# Fitting a minibinder to an SMI1/KNR4 family protein

The binder covers a largely acidic surface on its target, an SMI1/KNR4 family protein from Paenibacillaceae. Helical stretches present aspartates and glutamates beside a histidine and a tyrosine, while a leucine, an asparagine and exposed phenylalanines offer places for side chains to rest.

Target sequence: MDNSRFYEAIKKITIEYKHETISNKTNEFFIRHELPKELVQFFETHSYDRTIKFRHNSFYRINDIPEENSDFPNEKCIQNNLLIIGYGLNGDYIVLNLNTQTIGYIFHDDLYENEEIDIKDIYINMDCSLGDFFYNSINTEDFPVDGFQAEKYINKD

Starting binder, with 64 residues and three helices: MSREYLEALIAINERYLAKWEAEGVESPFETREERMEFTRLGLPLEPEHIPSKLEYLRRRLAAL

In silico complex, binder last:
């Protein structure tokens, strides 16, 4: 994660937002899934009373993250070390890879179509930090807003 | 993702777009269960995004 670039991205957006302490339920979820201490501190620092919208990409309210990762079929993502942290314009999930701490997309409709889907087949790794992803979501023309655009973006040469 | 499923998602989004245009914006969700049901149908959470979702689905269909 890139704390300074993330701060630059949110500082004007969150001017009127209220900071919100991570709840016991949320902290227990983070401990259970063995999130790195520095990531938990990052979430605590940037925990607000609502979802943050970076143009067409959204970052969930931190205290809603456990619920967004708990129901079938969404739980399959974190069972594969992909934490759902938000969503794009067309419903595709924005995920944080807990092994690499890089951002990617999950194709939402593919996840919902097939109970037997291999998560690897519907995951697009953008290989960028959380801070860079959300900074570029508001500062870079044509930055991806769904998994289809993300797939084209990473294959661009 | 199958052609049949993509065509079903397109049809649902076309139906809701027509409903939206006829009746106007209706429903912020009151519960997470209501929100999840809407998303399970492949609908965007914000009805003004249905045209974007349809373009997205049609591009995915064309890519099969």
């Amino acid at each position: 994660m890139d704390n300074s670039r993330f701060y630059e991205a949110i500082k004007k957006i969150t001017i009127e937002y209220k900071h919100e302490t991570i709840s016991n339920k949320t902290n227990e979820f983070f401990i259970r899934h063995e999130l790195p201490k520095e990531l938990v501190q990052f979430f605590e620092t940037h925990s607000y009373d609502r979802t943050i919208k970076f143009r067409h990409n959204s970052f969930y309210r931190i205290n809603d993250i456990p619920e967004e990762n708990s129901d079938f079929p969404n739980e399959k993502c974190i069972q594969n070390n992909l934490l759902i942290i938000g969503y794009g314009l067309n419903g595709d999930y924005i995920v944080l890879n807990l092994n690499t701490q890089t951002i990617g997309y999950i194709f939402h409709d593919d996840l919902y179509e097939n109970e037997e889907i291999d998560i690897k087949d519907i995951y697009i790794n953008m290989d960028c930090s959380l801070g860079d992803f959300f900074y570029n979501s508001i500062n870079t023309e044509d930055f991806p807003v769904d998994g289809f655009q993300a797939e084209k973006y990473i294959n661009k040469d | 993702m199958s052609r049949e499923y993509l065509e079903a998602l397109i049809a649902i989004n076309e139906r809701y777009l027509a409903k939206w245009e006829a009746e106007g914006v209706e429903s912020p969700f009151e519960t997470r269960e209501e929100r999840m049901e809407f998303t399970r149908l492949g609908l965007p959470l914000e009805p003004e995004h249905i045209p974007s979702k349809l373009e997205y689905l049609r591009r995915r269909l064309a890519a099969l």

All the complexes here are computer models, and the binding outcomes are predictions drawn from them, not measurements.

At the start, the binder's N-terminus and first helix lie against target D109, D110 and E113. Its second helix reaches target E67, E68, H108 and Y112, and its third runs past target L89, N90, F107 and F148. Each mutant is made from the incumbent, the best design so far, and its substitutions carry forward only if it improves the prediction.

## 1. M1N, T39K and R59V

What is your best estimate: do M1N, T39K and R59V strengthen, weaken or preserve binding? They weaken it greatly, by this prediction. In the incumbent, binder M1 rests on target D109, D110 and E113, binder T39 on target H108, and binder R59 on target F148. The mutant cannot be placed reliably on the target, and no single substitution can be blamed.

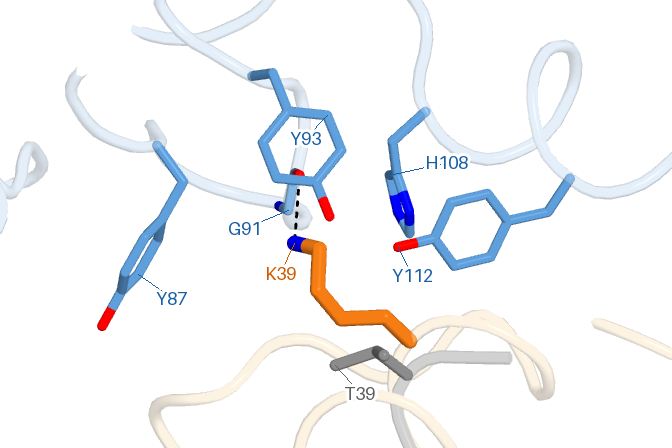
T39K near target Y93, H108 and Y112, with the old side chain gray, the new one orange and target residues blue. These views use one predicted model apiece and draw its polar contacts as dashes; the text goes by what most predictions agree on, which may be fewer bonds.

## 2. R35I

If we swap in R35I, does the binder hold on any differently? Yes, it is predicted to lose much of its hold. Binder R35, on helix 2, forms a salt bridge with target E68, and with isoleucine no dependable docking emerges. The missing charge need not be the cause: isoleucine branches close to the backbone and may simply fit this helical site poorly.

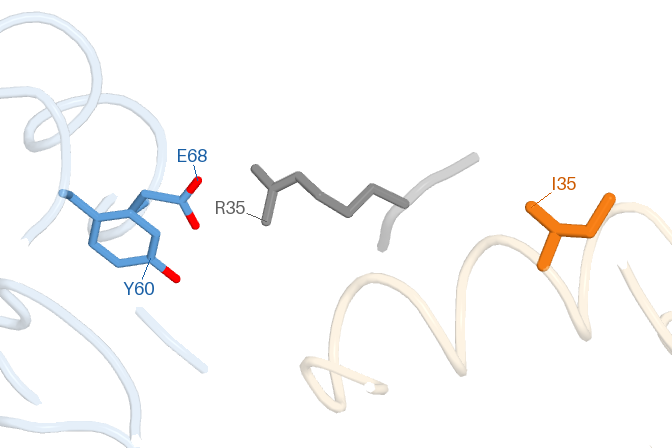
R35I laid onto the incumbent's pose, beside target Y60 and E68.

## 3. Y5N, R32E and R40F

Would Y5N, R32E and R40F bind less well than the incumbent? Yes, far less well in the model. Binder Y5 normally lies against target D109 and E113, binder R32 pairs with target E67 and D71, and binder R40 leans on target Y112. The mutant's placement is uncertain. A glutamate facing acids could be repelled, though either other substitution may matter as much.

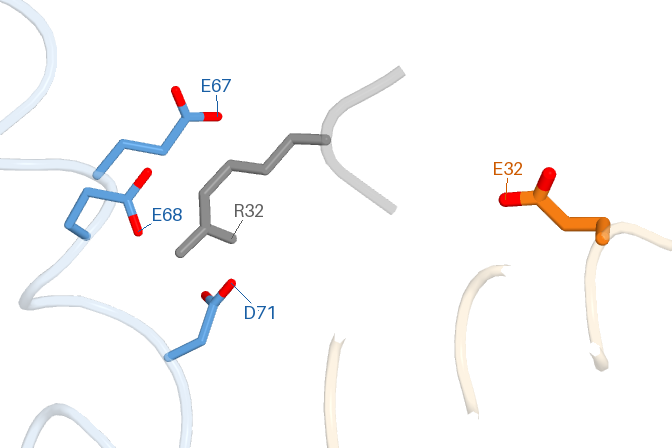
R32E laid onto the incumbent's pose, with target E67, E68 and D71.

## 4. H49E and Y56R

Do H49E and Y56R strengthen, weaken or preserve binding? They weaken it sharply, by this estimate. On helix 3, binder H49 touches target L89, while binder Y56 nestles against target N90, D146 and F148 and hydrogen-bonds to target D92. The mutant finds no convincing fit. Losing both rings plausibly costs packing, but their effects are not separated.

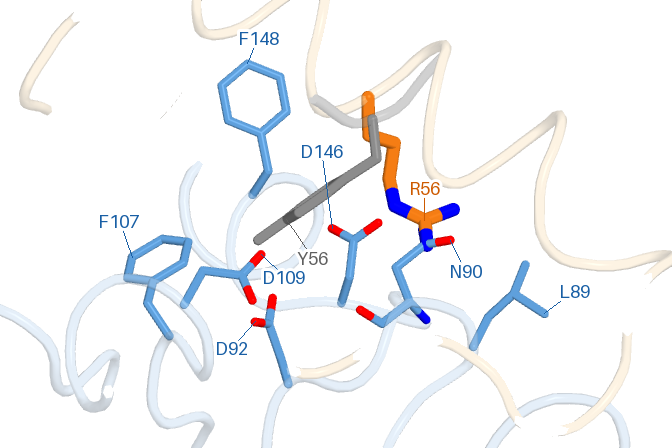
Y56R laid onto the incumbent's pose, among target N90, D92, D146 and F148.

## 5. R15E, V25A and M36R

With R15E, V25A and M36R, does the binder's hold change? Yes, its predicted hold weakens. Binder positions 15 and 25 make no lasting target contact before or after. Binder M36 grazes target N74 and Y112, and the arginine also brushes target E67, E68, S70, D71 and F72 without forming a salt bridge. These glancing contacts do not explain the decline.

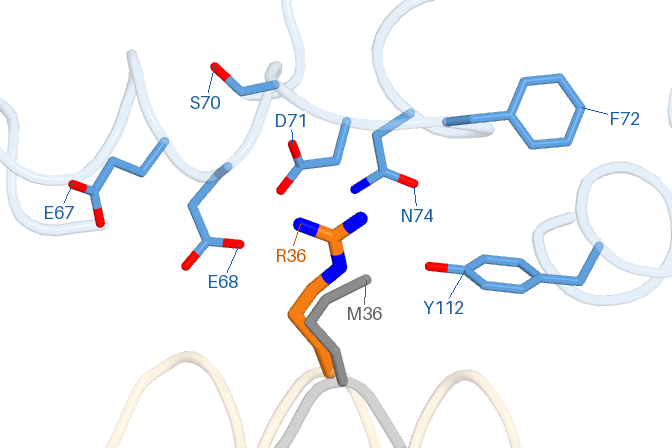
M36R with target E67, E68, D71, N74 and Y112.

## 6. M36F and G42M

Would M36F with G42M bind less well than the incumbent? Yes, it is expected to bind much less well. Binder F36 has no stable partner, while M42, replacing a loop glycine that skims target D109, settles against target H108. Binder H49 gains a hydrogen bond to target K53, but binder R32 lets go of target E67. The added bulk may shift the whole binder, so a new contact need not be a net gain.

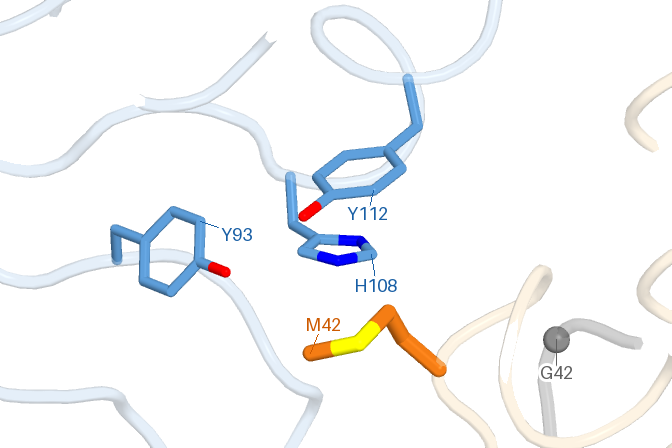
G42M near target Y93, H108 and Y112, with the old binder laid onto the new pose.

## 7. I12G, W20Y and H49E

What would you estimate for I12G, W20Y and H49E: stronger, weaker or unchanged binding? Much weaker, by this estimate, with no clear bound arrangement. Of these binder residues, only H49 steadily meets the target, at its L89. The others could act through the fold, since glycine tends to destabilize a helix, but the cause is unresolved.

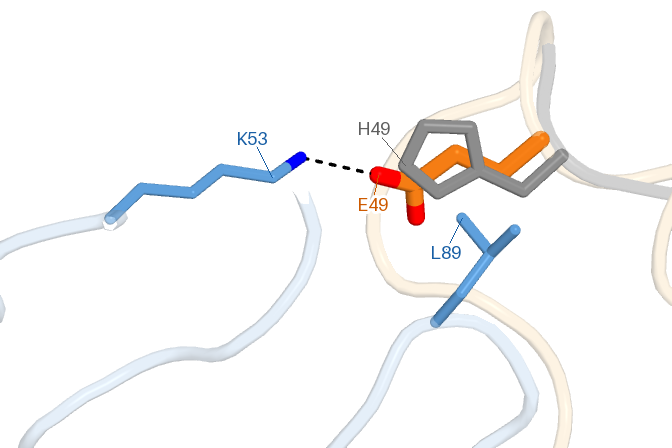
H49E beside target K53 and L89.

## 8. R40F, S52H and R60Y

If we introduce R40F, S52H and R60Y, does the binder grip differently? Yes, its modelled grip is far poorer. Binder R40 normally meets target Y112, binder S52 sits against target L89 and hydrogen-bonds to target N90, and binder R60 lies on target F107 while pairing with target D110. The mutant has no trustworthy placement. Crowding at position 52 and the loss of charge at 60 are both plausible causes.

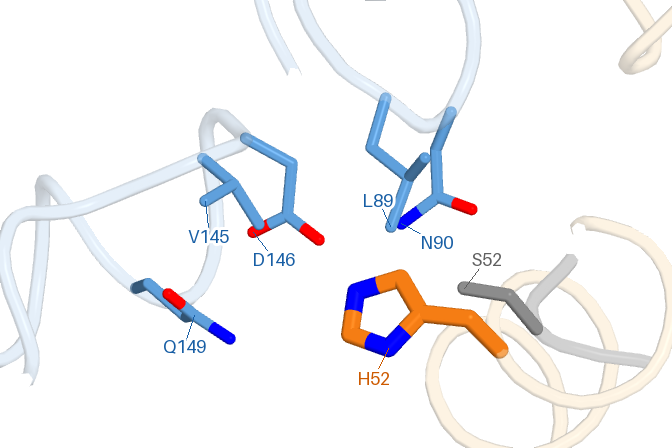
S52H among target L89, N90, V145, D146 and Q149.

## 9. M1Q and K53R

Would M1Q with K53R bind less well than the incumbent? Yes, far less well, the prediction says. Binder K53 presses against target N90, hydrogen-bonds with it and forms a salt bridge to target D109. Arginine keeps the charge, yet the docking becomes uncertain. Its broader tip may not fit, although the loss of binder M1's packing could also contribute.

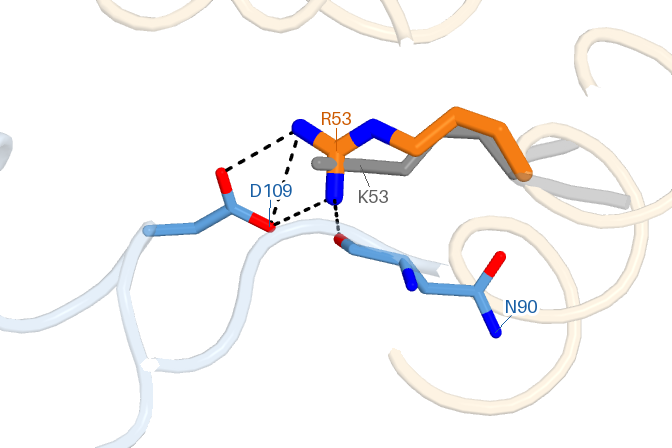
K53R with target N90 and D109.

## 10. S52L

Does S52L alone strengthen, weaken or preserve binding? It weakens it severely, by this estimate. Binder S52 tucks against target L89 and hydrogen-bonds to target N90. Leucine might seem a natural partner for another leucine, but the model finds no secure fit. The site probably needs serine's small size, its hydroxyl, or both.

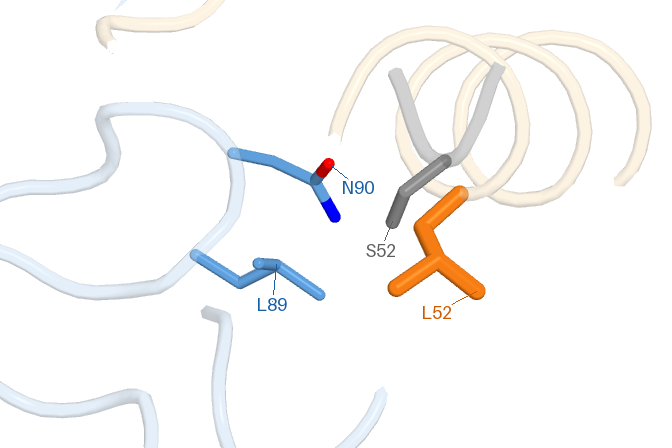
S52L beside target L89 and N90.

## 11. L9N, S52L and R60I

If we combine L9N, S52L and R60I, does the hold change? Yes, the computed hold falls steeply, and the binder's position is left in doubt. The substitutions remove binder L9, which rests on target D109, and binder R60, which engages target F107 and D110. Because S52L is damaging by itself, we learn little about the other two.

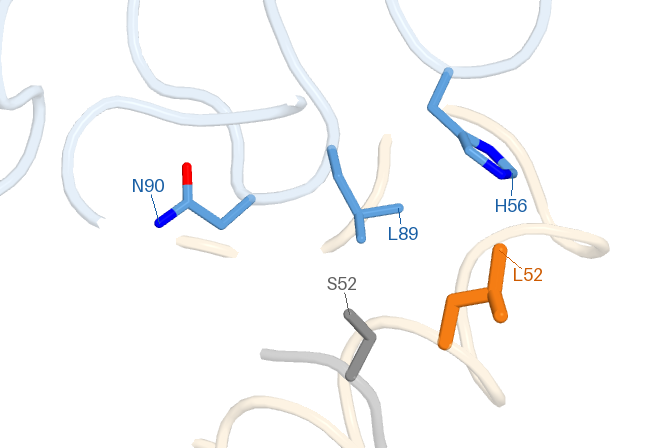
S52L with target H56, L89 and N90.

## 12. T39A and K53L

Would T39A with K53L bind less well than the incumbent? Yes, predicted binding is far weaker, with no well-defined complex. Alanine trims the binder side chain that meets target H108, and leucine cannot reproduce binder K53's salt bridge to target D109. An uncharged, greasy group probably suits that acid poorly, though this pair does not isolate it.

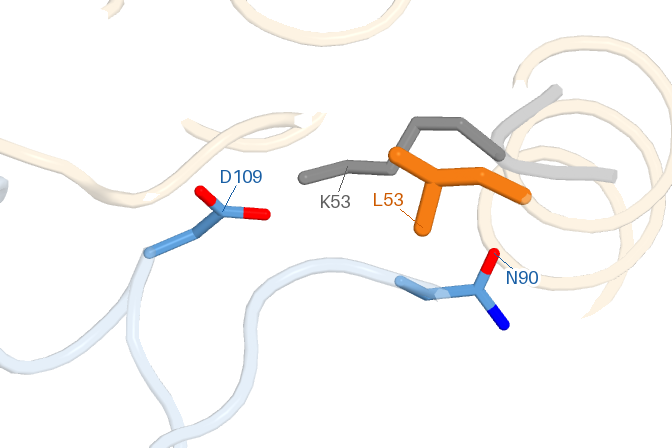
K53L laid onto the incumbent's pose, with target N90 and D109.

## 13. R32K

If we swap in R32K, does the binder hold on any differently? Not really; the prediction is about the same, and the incumbent stays. Binder R32 forms salt bridges with target E67 and D71 and hydrogen-bonds to the backbone of that E67. Lysine keeps none of these steadily, which suggests that they contribute little despite looking attractive.

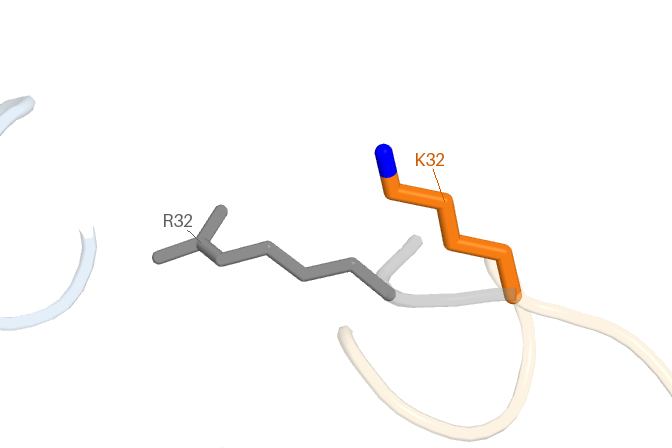
R32K with the old binder laid onto the new pose and no target residue near enough to draw.

## 14. L6I and F29P

Would L6I with F29P bind less well than the incumbent? No, it is predicted to bind better, and it becomes the new incumbent. Neither binder position keeps in contact with the target, before or after. Elsewhere, binder M1 gains a backbone hydrogen bond to target D110, binder R32 loses its salt bridge with target E67, and binder K53 loses its hydrogen bond to the backbone of target N90. Proline may stiffen the loop before helix 2, but the contacts do not explain the gain, and neither substitution earns sole credit.

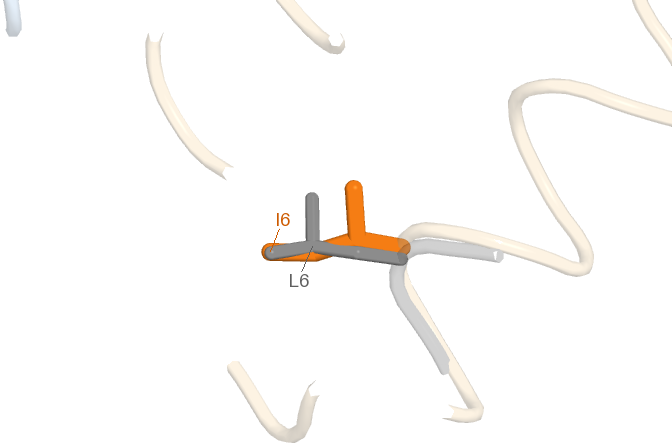
L6I, with no target residue close enough to show.

## 15. K53L

Does K53L by itself strengthen, weaken or preserve binding? It weakens it greatly, by this estimate. The incumbent's K53 still engages target N90 and pairs with target D109, whereas the leucine mutant cannot be docked with any certainty. This isolates the lysine's importance, probably as a slender chain that lies along the asparagine and delivers a positive charge to the aspartate.

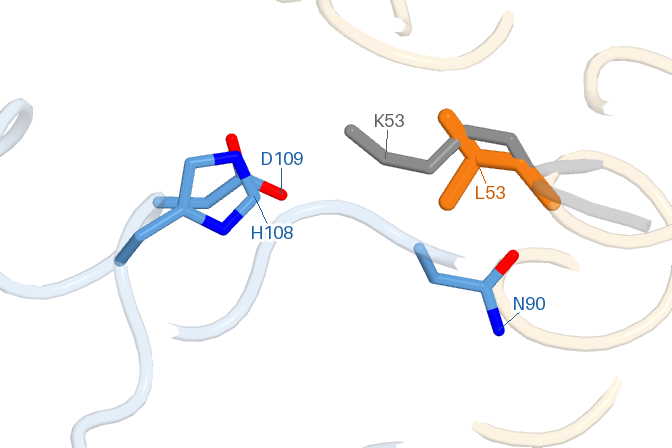
K53L laid onto the incumbent's pose, near target N90, H108 and D109.

## 16. Y56N

With Y56N, does the binder hold the target differently? Yes, it loses much of its predicted hold. Asparagine still touches target F148 but gives up the tyrosine's packing against target N90 and D146 and its hydrogen bond to target D92. Binder S52 also parts from target L89 and N90, and binder R60 from target F107. The long aromatic side chain seems to help seat much of helix 3.

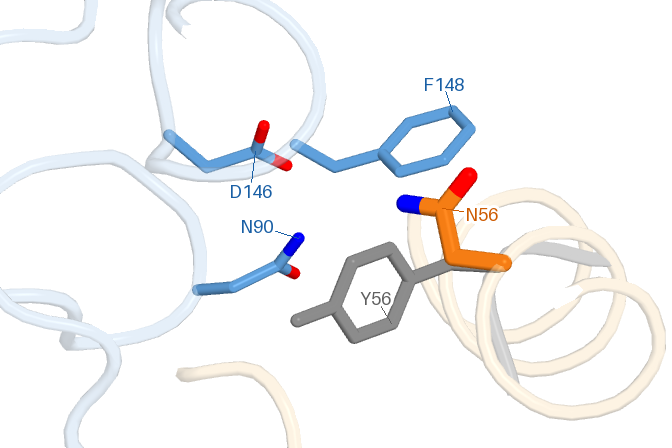
Y56N with target N90, D146 and F148, the old binder laid onto the new pose.

## 17. R59Q

Would R59Q bind less well than the incumbent? No, it binds better in the model, and the substitution is kept. Both side chains rest on target F148, so the contacts offer no clear explanation. Binder R59 lies near target K152 in the starting design, and a neutral glutamine might ease repulsion, but that close approach is not evident in the incumbent.

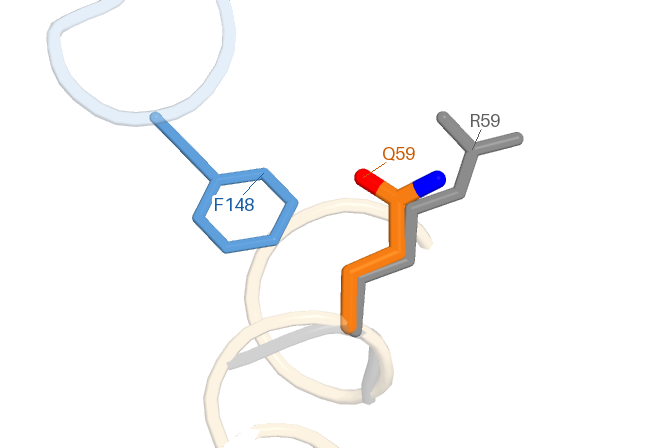
R59Q beside target F148.

## 18. A8R, I12V and R35Y

Do A8R, I12V and R35Y strengthen, weaken or preserve binding? They strengthen it, by this estimate, and all three are kept. Binder positions 8 and 12 remain without firm target contacts, and Y35 only grazes target E68, so the old salt bridge is dispensable here. Binder T39 gains a backbone hydrogen bond to target H108, while binder M1 leaves target E113 and binder R32 leaves target E67. Helix 2 may sit more favorably, but the gain belongs to the set.

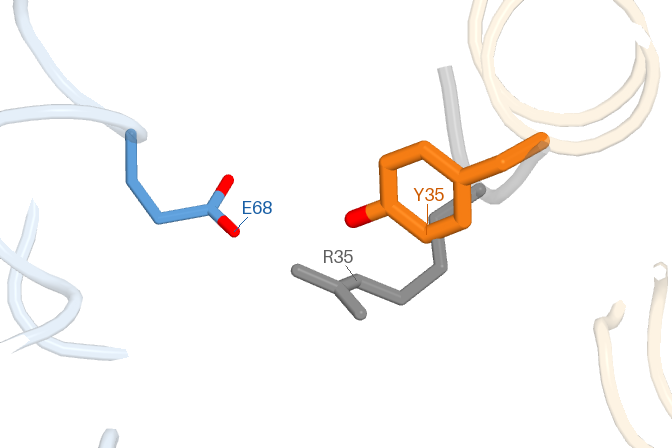
R35Y beside target E68.

## What this target wants from a binder

The best design carries L6I, A8R, I12V, F29P, R35Y and R59Q. It is predicted to bind far better than the start, and its interface is modelled with confidence.

Final sequence: MSREYIERLIAVNERYLAKWEAEGVESPPETREEYMEFTRLGLPLEPEHIPSKLEYLRQRLAAL

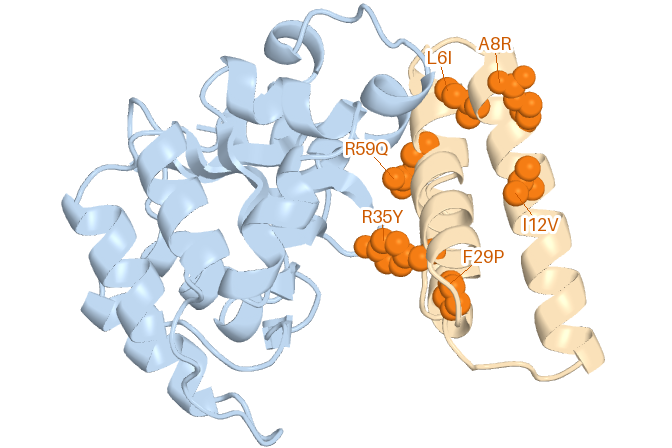
The whole final complex, with the target pale blue, the binder pale orange and side chains that differ from the start as orange spheres.

The predictions favor an interface carried by binder helix 3. Single substitutions support a small, polar serine at 52 against target L89 and N90, a lysine at 53 reaching target D109, and a tyrosine at 56 spanning target N90, D92, D146 and F148. At binder position 59, neutral glutamine is preferred to arginine against target F148.

Other contacts persist but are not tested alone. Binder R60 pairs with target D110, and binder E46 with target K53. Binder M1, S2, Y5 and L9 cover the acidic patch of target D109, D110 and E113, while binder T39 and R40 meet target H108 and Y112, and binder H49 rests on target L89.

The predictions do not require every target acid to have a partner, since the salt bridges from binder positions 32 and 35 are absent from the best design. They do argue against isoleucine at 35, a bulky side chain at 52, a hydrophobic replacement for the lysine at 53, and a short side chain in place of the ring at 56.